The target is a DUF1471 domain-containing protein from Enterobacterales.

Target sequence: MRLKKFILPLLILGSYSVNSFAVRAVNSDEGLTKIGTISASGATTLSGLENRLALKAEERGASAYRIISAGGENRLYGVAVIYK

Starting binder: SEKARIIRKIERTLNRIERVLRTLERLAQDADVRAQVRAARDLYNDLKDAFKDGKKDPEFDLRVLLPAVRNTLKLLRIGVRELREYNAEQAANQ

Modelled complex:
């Protein structure tokens, strides 16, 4: 295989499973119309954070969200753009 | 006020992010690296938009945005170090 390529650390995000709700996580805004921005905090797991963000996106009438920042240690935070 | 302090901290951090992005853009040489740096600038623009929208939205917690921009800055600074090493390796292989 090819030798190691450069990977900018900021872009190393795990793939997200589309789950259960009408709202799905996406990694690209191609073909989508932005309708706003949401935030969530206080989750203890990544799945919990994603669930909180998905619920907020659904409450706003979005069909998709894209996490633009997530982090934390004991309490996770996330910021996402939402789309219709 | 506390809100004003948080807003000022976010603004300063966003300015630092932009300066680091300019450094990455100067260092990026091949097309793949330039594409990644463009993606990083798009994320920065998304954070700026989140800040602009969040200041006007009582449902948006600006306190979440502060660690978001701080983490972005941290990762971009790591990216500068790694890109410099990558460029040095590429130059040595020429």
């Amino acid at each position: 295989m090819r030798l190691k390529k450069f990977i900018l650390p900021l872009l190393i995000l795990g793939s997200y499973s589309v789950n259960s709700f009408a709202v799905r996580a996406v990694n690209s805004d191609e073909g989508l119309t932005k309708i706003g921005t949401i935030s969530a905090s206080g989750a203890t797991t990544l799945s919990g954070l994603e669930n909180r963000l998905a619920l907020k996106a659904e409450e706003r009438g979005a069909s998709a969200y894209r996490i633009i920042s997530a982090g934390g240690e004991n309490r996770l935070y996330g910021v996402a753009v939402i789309y219709k | 006020s506390e809100k004003a302090r948080i807003i000022r901290k976010i603004e300063r951090t966003l300015n630092r992010i932009e300066r680091v992005l300019r450094t990455l853009e100067r260092l990026a040489q091949d097309a793949d690296v330039r594409a990644q740096v463009r993606a990083a600038r798009d994320l920065y623009n998304d954070l700026k938009d989140a800040f602009k929208d969040g200041k006007k939205d009582p449902e948006f917690d600006l306190r979440v945005l502060l660690p978001a921009v701080r983490n972005t800055l941290k990762l971009l600074r790591i990216g500068v170090r790694e890109l410099r090493e990558y460029n040095a390796e590429q130059a040595a292989n020429q």

Every structure here, and every verdict on whether binding rises, falls or holds, is computed rather than measured.

How does D57→W, in the loop between the binder's second and third helices, rate as a change to binding? Very harmful, the prediction says. In the parent, meaning the best design so far, D57 forms a salt bridge with the target's R60. Tryptophan removes the charge and adds a large ring, and the candidate cannot be placed reliably on the target. Either the lost pairing or the bulk could be responsible.

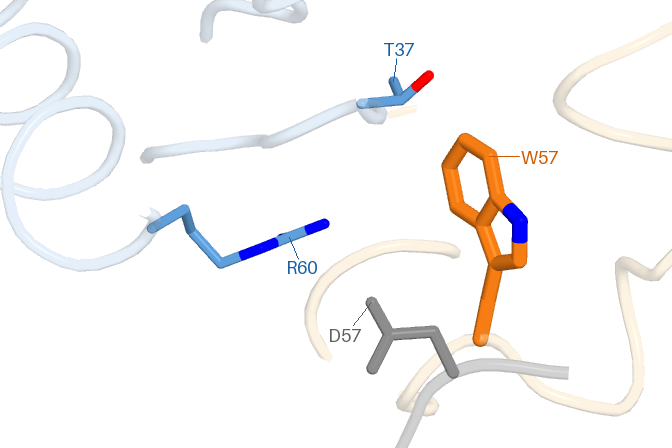
D57→W laid onto the parent's pose near target T37 and R60, with the old side chain gray, the new one orange and the target's residues blue. Dashes in these pictures mark polar contacts in a single prediction; the discussion ignores those that don't recur across predictions.

Is the candidate with A68→F, in the binder's third helix, expected to keep, gain or lose binding? It is likely to lose binding. The small alanine rests against the target's Y77, and with phenylalanine there the binding arrangement becomes uncertain. The helix may lie too close to the target's strands to admit a ring.

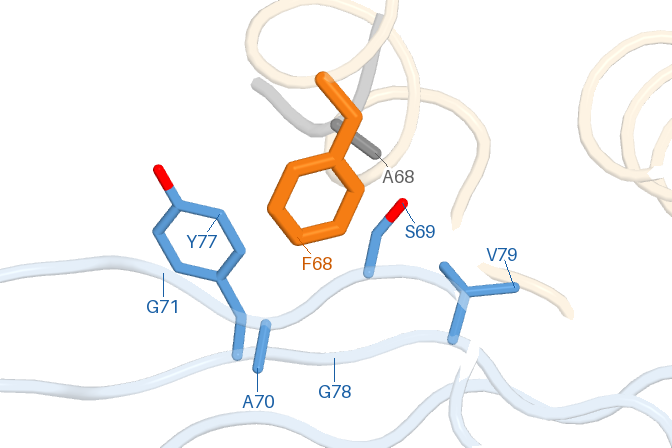
A68→F with target S69, A70, Y77 and V79.

Is L47→F, in the binder's second helix, favourable or unfavourable for binding? Neither; it is predicted to be neutral. Leucine touches the target's I68, and phenylalanine keeps that contact while reaching target S69. The backbone of binder D61 also gains a hydrogen bond to target S39. There seems to be room for a larger hydrophobic group, but no reward for it.

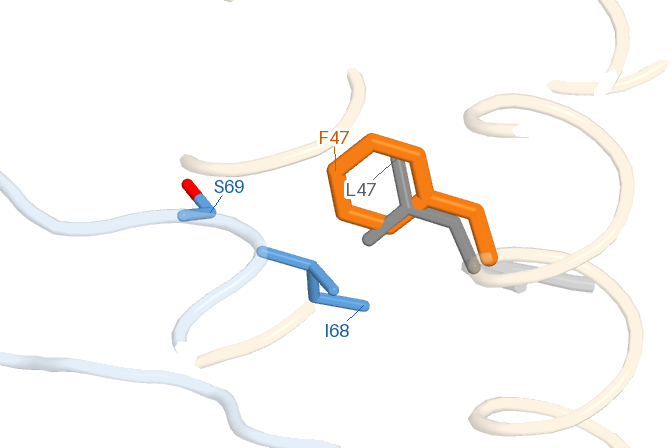
L47→F with target I68 and S69.

What does L43→T, a turn earlier in the same helix, do to binding? Most likely very little. Leucine lies against the target's L10 and I68, whereas the shorter threonine reaches only L10. The bond from binder D61 to target S39 appears here too. The contact between this position and I68 seems dispensable.

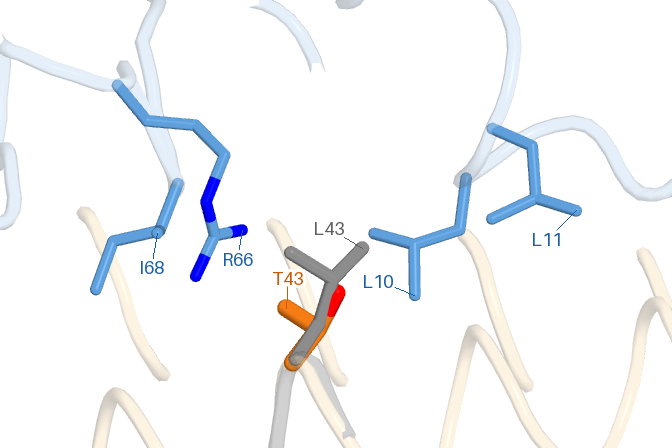
L43→T with target L10, L11, R66 and I68.

Should the binder keep, gain or lose binding with L43→I? It is expected to keep it. Like threonine, isoleucine branches near the backbone, and it too holds target L10 while giving up I68. Elsewhere, binder E89 gains a salt bridge to target K4, and binder D53 loses its bridge to target K34. Position 43 apparently tolerates both polar and hydrophobic side chains of modest size.

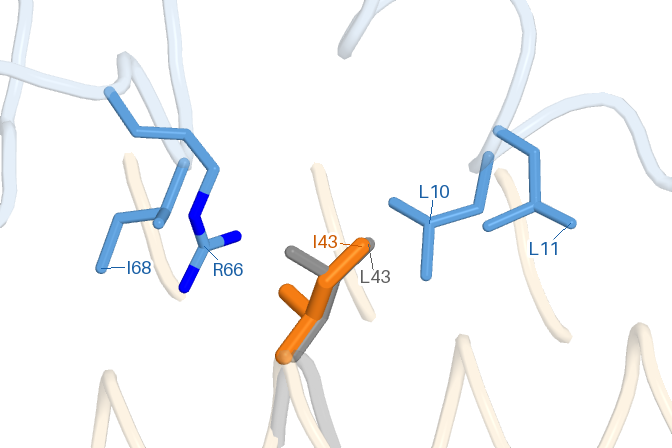
L43→I with target L10, L11, R66 and I68.

Does L75→N, in the binder's third helix, work for or against binding? For it, by prediction, and this candidate becomes the parent. Leucine makes a hydrophobic contact with the target's L10. Asparagine instead sits against target P9 and hydrogen-bonds to its backbone, as a short amide is well suited to do.

The surroundings shift too. Binder A40 meets target L10, and binder D53 and D61 gain hydrogen bonds to target T37 and S39, respectively. Binder Q36 and A39 leave target L11, and binder L47 eases away from target I68. The benefit may come from this broader resettling as much as from asparagine's own bond.

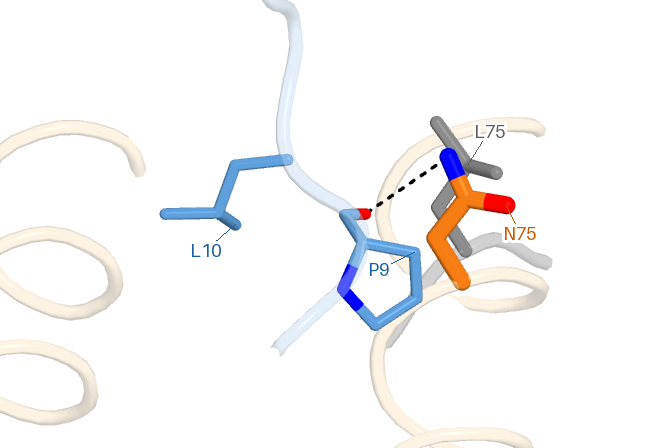
L75→N with target P9 and L10.

How would you rate K52→R, near the end of the binder's second helix? Neutral, most likely. Lysine has no lasting contact with the target. Arginine brings its positive charge close to the target's equally positive K34, and binder D53 loses its hydrogen bond to target T37. Neither change looks helpful, but neither carries a clear predicted cost.

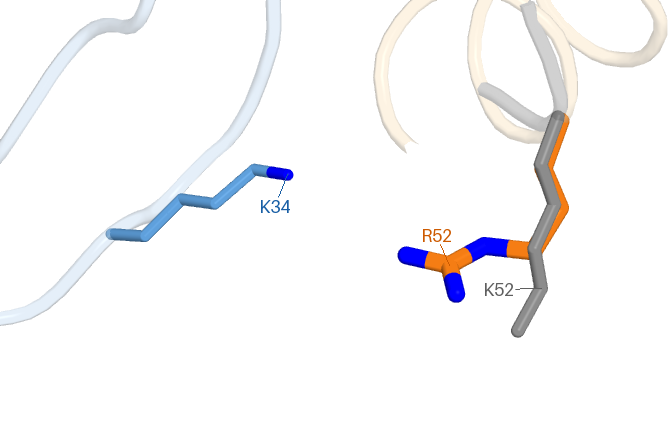
K52→R with target K34.

What is expected when L47→F in the binder's second helix joins V64→W and N75→E in its third? A large loss of binding is likely. In the parent, L47 grazes the target's I68, V64 fits against target S39 and Y77, and N75 bonds to the backbone of target P9. The candidate has no dependable modelled placement.

Tryptophan could crowd the space that valine fills, and charged glutamate cannot donate a hydrogen bond as asparagine can. L47→F was tolerated alone in an earlier parent, which casts suspicion on the other two swaps, but neither is tested separately.

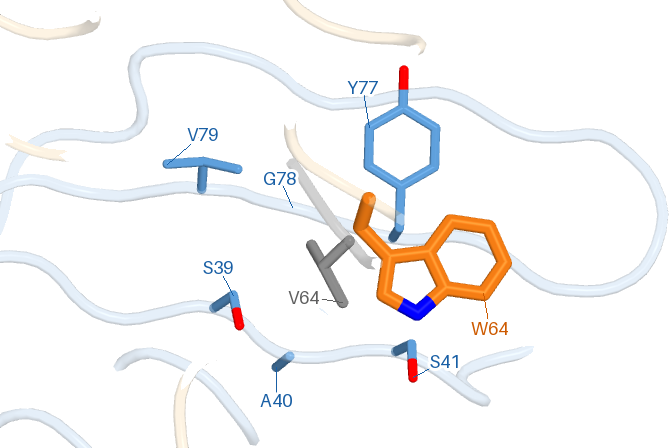
V64→W with target S39, S41, Y77 and V79.

Is F60→N, in the loop before the binder's third helix, favourable or unfavourable? Strongly unfavourable, as modelled. Phenylalanine covers the target's T37, I38, S39 and V79, a patch on its strands, while asparagine only brushes S39. Binder D53 loses its salt bridge to target K34, and binder N71 its hydrogen bond to target Y77. New contacts, from binder D46 to target K34 and V81 and from D53 to the backbone of target T37, do not compensate. A small polar side chain probably leaves this patch poorly covered.

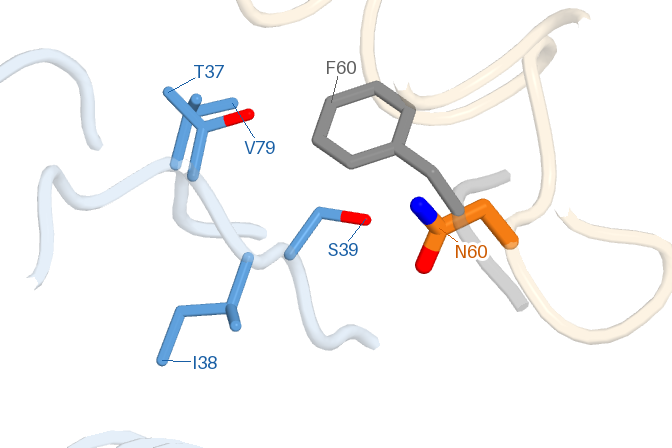
F60→N with target T37, I38, S39 and V79.

How does F60→L rate at the same position? It is predicted to be neutral. Leucine gives up target I38 but still covers T37, S39 and V79. Binder E59 gains a backbone-to-backbone hydrogen bond with target S39 and touches target R60, and binder D53 settles against target T37. The bond from binder N71 to target Y77 is lost again, so that loss alone is unlikely to explain the asparagine result. Together, the two swaps suggest that position 60 needs hydrophobic bulk, which need not be aromatic.

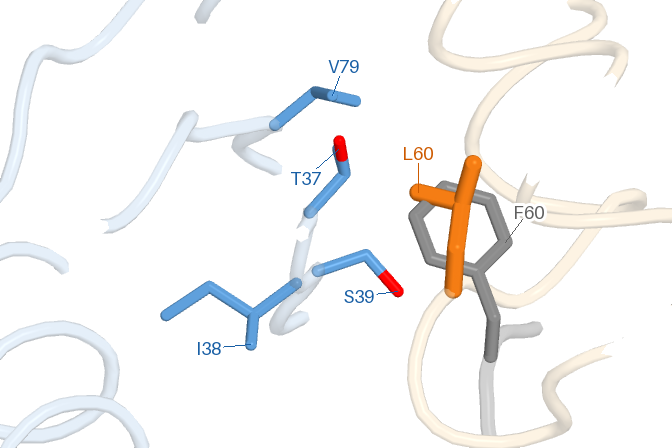
F60→L with target T37, I38, S39 and V79.

Would P67→R, in the binder's third helix, keep, gain or lose binding? A large gain is predicted, and this candidate is the new parent. Proline rests against the target's Y77. Arginine preserves that contact and adds a hydrogen bond to the backbone of target R75, while binder D53 moves against target T37. Arginine's long stem can lie along an aromatic ring as its tip reaches a backbone oxygen, which plausibly explains the gain. Removing a proline may also steady the helix.

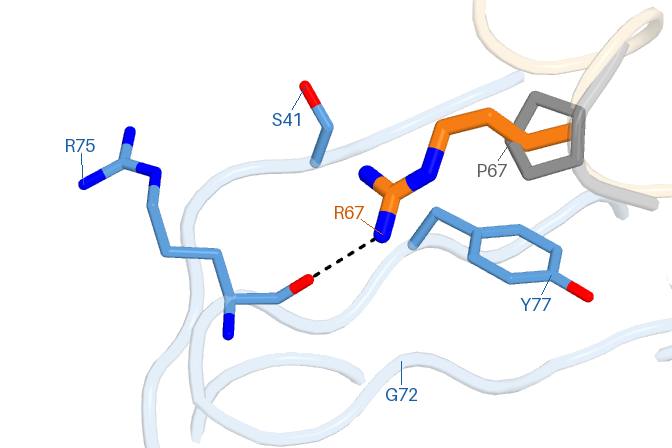
P67→R with target S41, G72, R75 and Y77.

Does D32→V, early in the binder's second helix, help or hinder binding? Neither, according to the prediction. Aspartate only skims the target's F6, and valine makes no persistent contact. Binder A68 gains contact with target Y77, and binder Y86 with target K4 and K5, to no clear effect. This position seems too peripheral for a hydrophobic group to be useful.

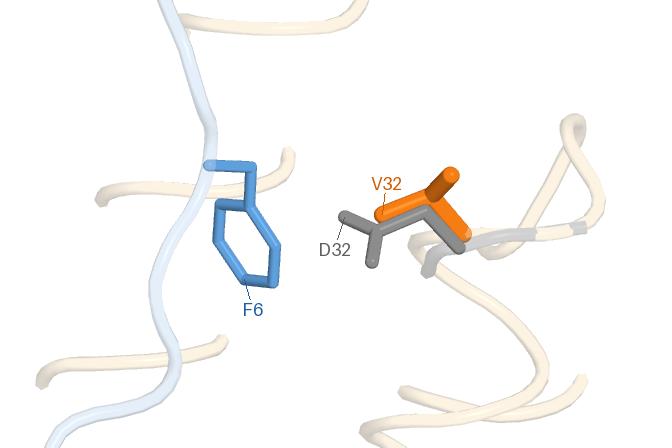
D32→V with target F6.

How do L24→A, A31→P and Y86→E rate together, in the binder's first, second and third helices respectively? Beneficial, most likely, and all three are carried into the parent. L24 touches the target's L8 and Y86 touches target F6, but neither replacement holds a contact. Position 31 stays clear of the target before and after.

Binder D30 gains contact with target K4. However, binder Q36 and N75 lose their hydrogen bonds to the backbone of target L8 and P9, respectively, and binder A40 leaves target L10. These contacts do not explain the improvement. Proline can suit the start of a helix, and glutamate might suit the target's positively charged N-terminus, but no single swap can be credited.

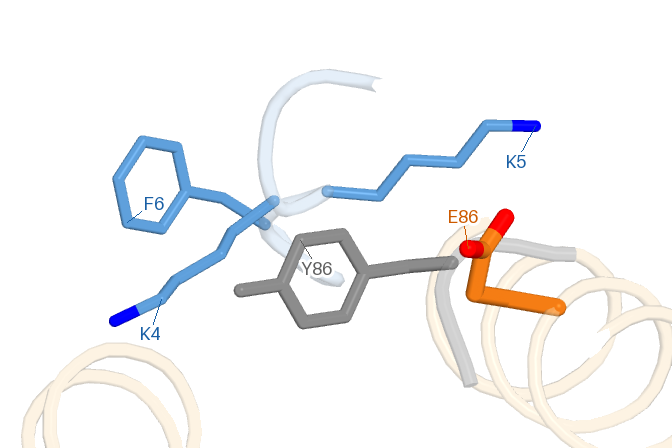
Y86→E with target K4, K5 and F6.

Is D46→F, in the middle of the binder's second helix, likely to keep, gain or lose binding? It is likely to lose a great deal. Aspartate forms a salt bridge with the target's R66 and touches target I68. Phenylalanine lies against R66, I68 and also target V81, but cannot balance the arginine's charge. The charge pairing appears to be worth much more than the extra hydrophobic contact.

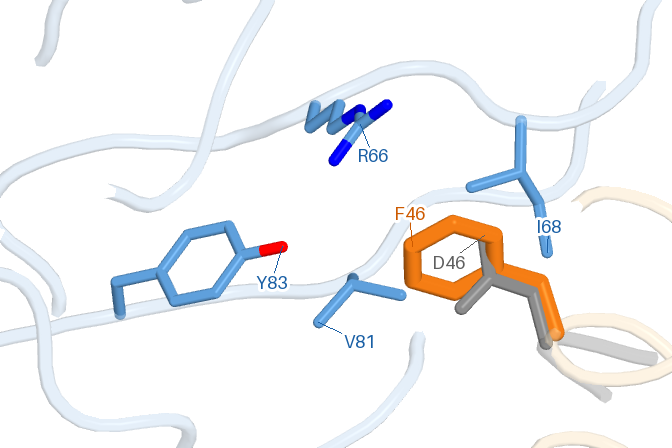
D46→F with target R66, I68, V81 and Y83.

Is D61→E, just before the binder's third helix, favourable or unfavourable? Neither; it looks neutral in the prediction. Both residues bond to the target's S39 through their backbone. The longer glutamate adds hydrogen bonds to target S39, S41 and the backbone of A40, plus a salt bridge to target K56, while binder D30 loses contact with target K4. The new bonds may only repay the cost of shedding water and restraining a flexible side chain.

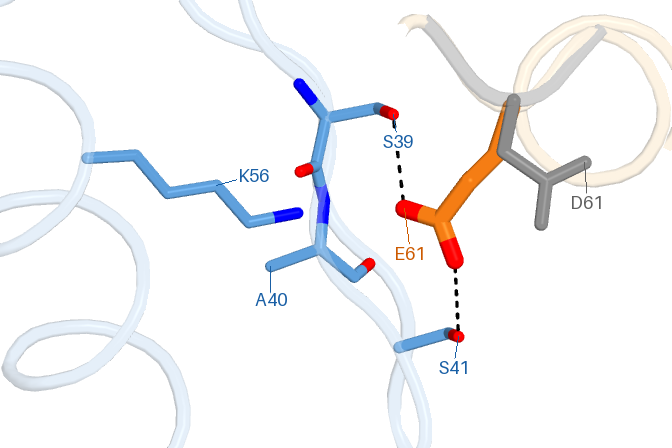
D61→E with target S39, A40, S41 and K56.

What is the effect of A50→S, in the binder's second helix? Harmful, most likely. Alanine lightly touches the target's T37, I68 and V79. Serine contacts only T37 and hydrogen-bonds to it, while binder D53 loses its own bond to T37 and binder D30 leaves target K4. The hydroxyl may simply displace an existing partner while making a partly hydrophobic spot more polar.

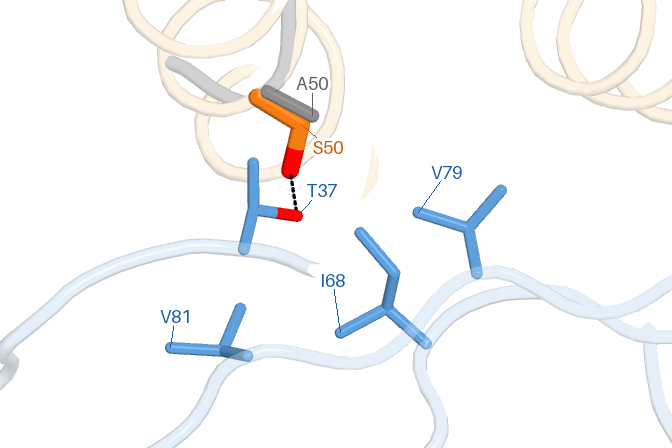
A50→S with target T37, I68, V79 and V81.

The best design overall is therefore the standing parent, carrying L24→A, A31→P, P67→R, L75→N and Y86→E. Its predicted binding is far better than that of the starting binder, and its interface is modelled with confidence.

Final binder: SEKARIIRKIERTLNRIERVLRTAERLAQDPDVRAQVRAARDLYNDLKDAFKDGKKDPEFDLRVLLRAVRNTLKNLRIGVRELREENAEQAANQ

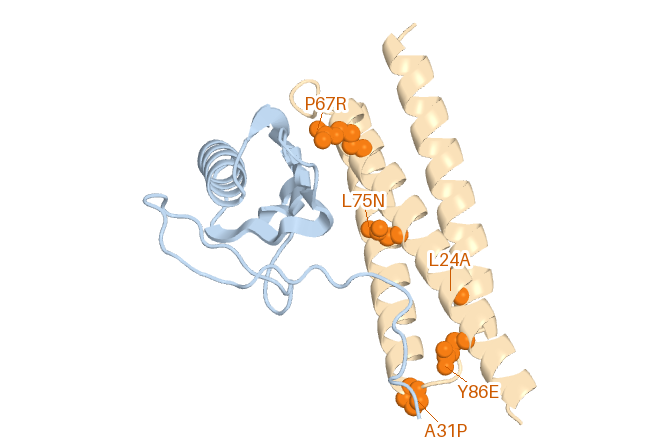
The whole final complex, with the target pale blue, the binder pale orange and the side chains that differ from the start shown as orange spheres.

For this target, the predictions favour a hydrophobic centre laid across its strands and bordered by acidic residues. Binder position 60 needs a sizeable nonpolar side chain, such as phenylalanine or leucine, over target T37, S39 and V79. Beside it, binder V64 meets target S39 and Y77. Binder R67, favoured over proline, lies along Y77 and bonds to the backbone of target R75, and binder N75, favoured over leucine, sits against target P9.

Around this centre, binder D46, D53 and D57 pair with target R66, K34 and R60, respectively, while binder D30 and E89 pair with target K4 and R2. Of these acids, only D46 and D57 are tested by swaps, and in both cases an aromatic replacement brings a large predicted loss.

The predictions also argue against a small polar residue at binder position 60, a hydroxyl at 50, a bulky ring at 68 and, less certainly, tryptophan at 64 or glutamate at 75. Binder positions 32, 43, 47, 52 and 61 accept the swaps tried alone without a clear gain, so an added contact is not enough to promise better predicted binding.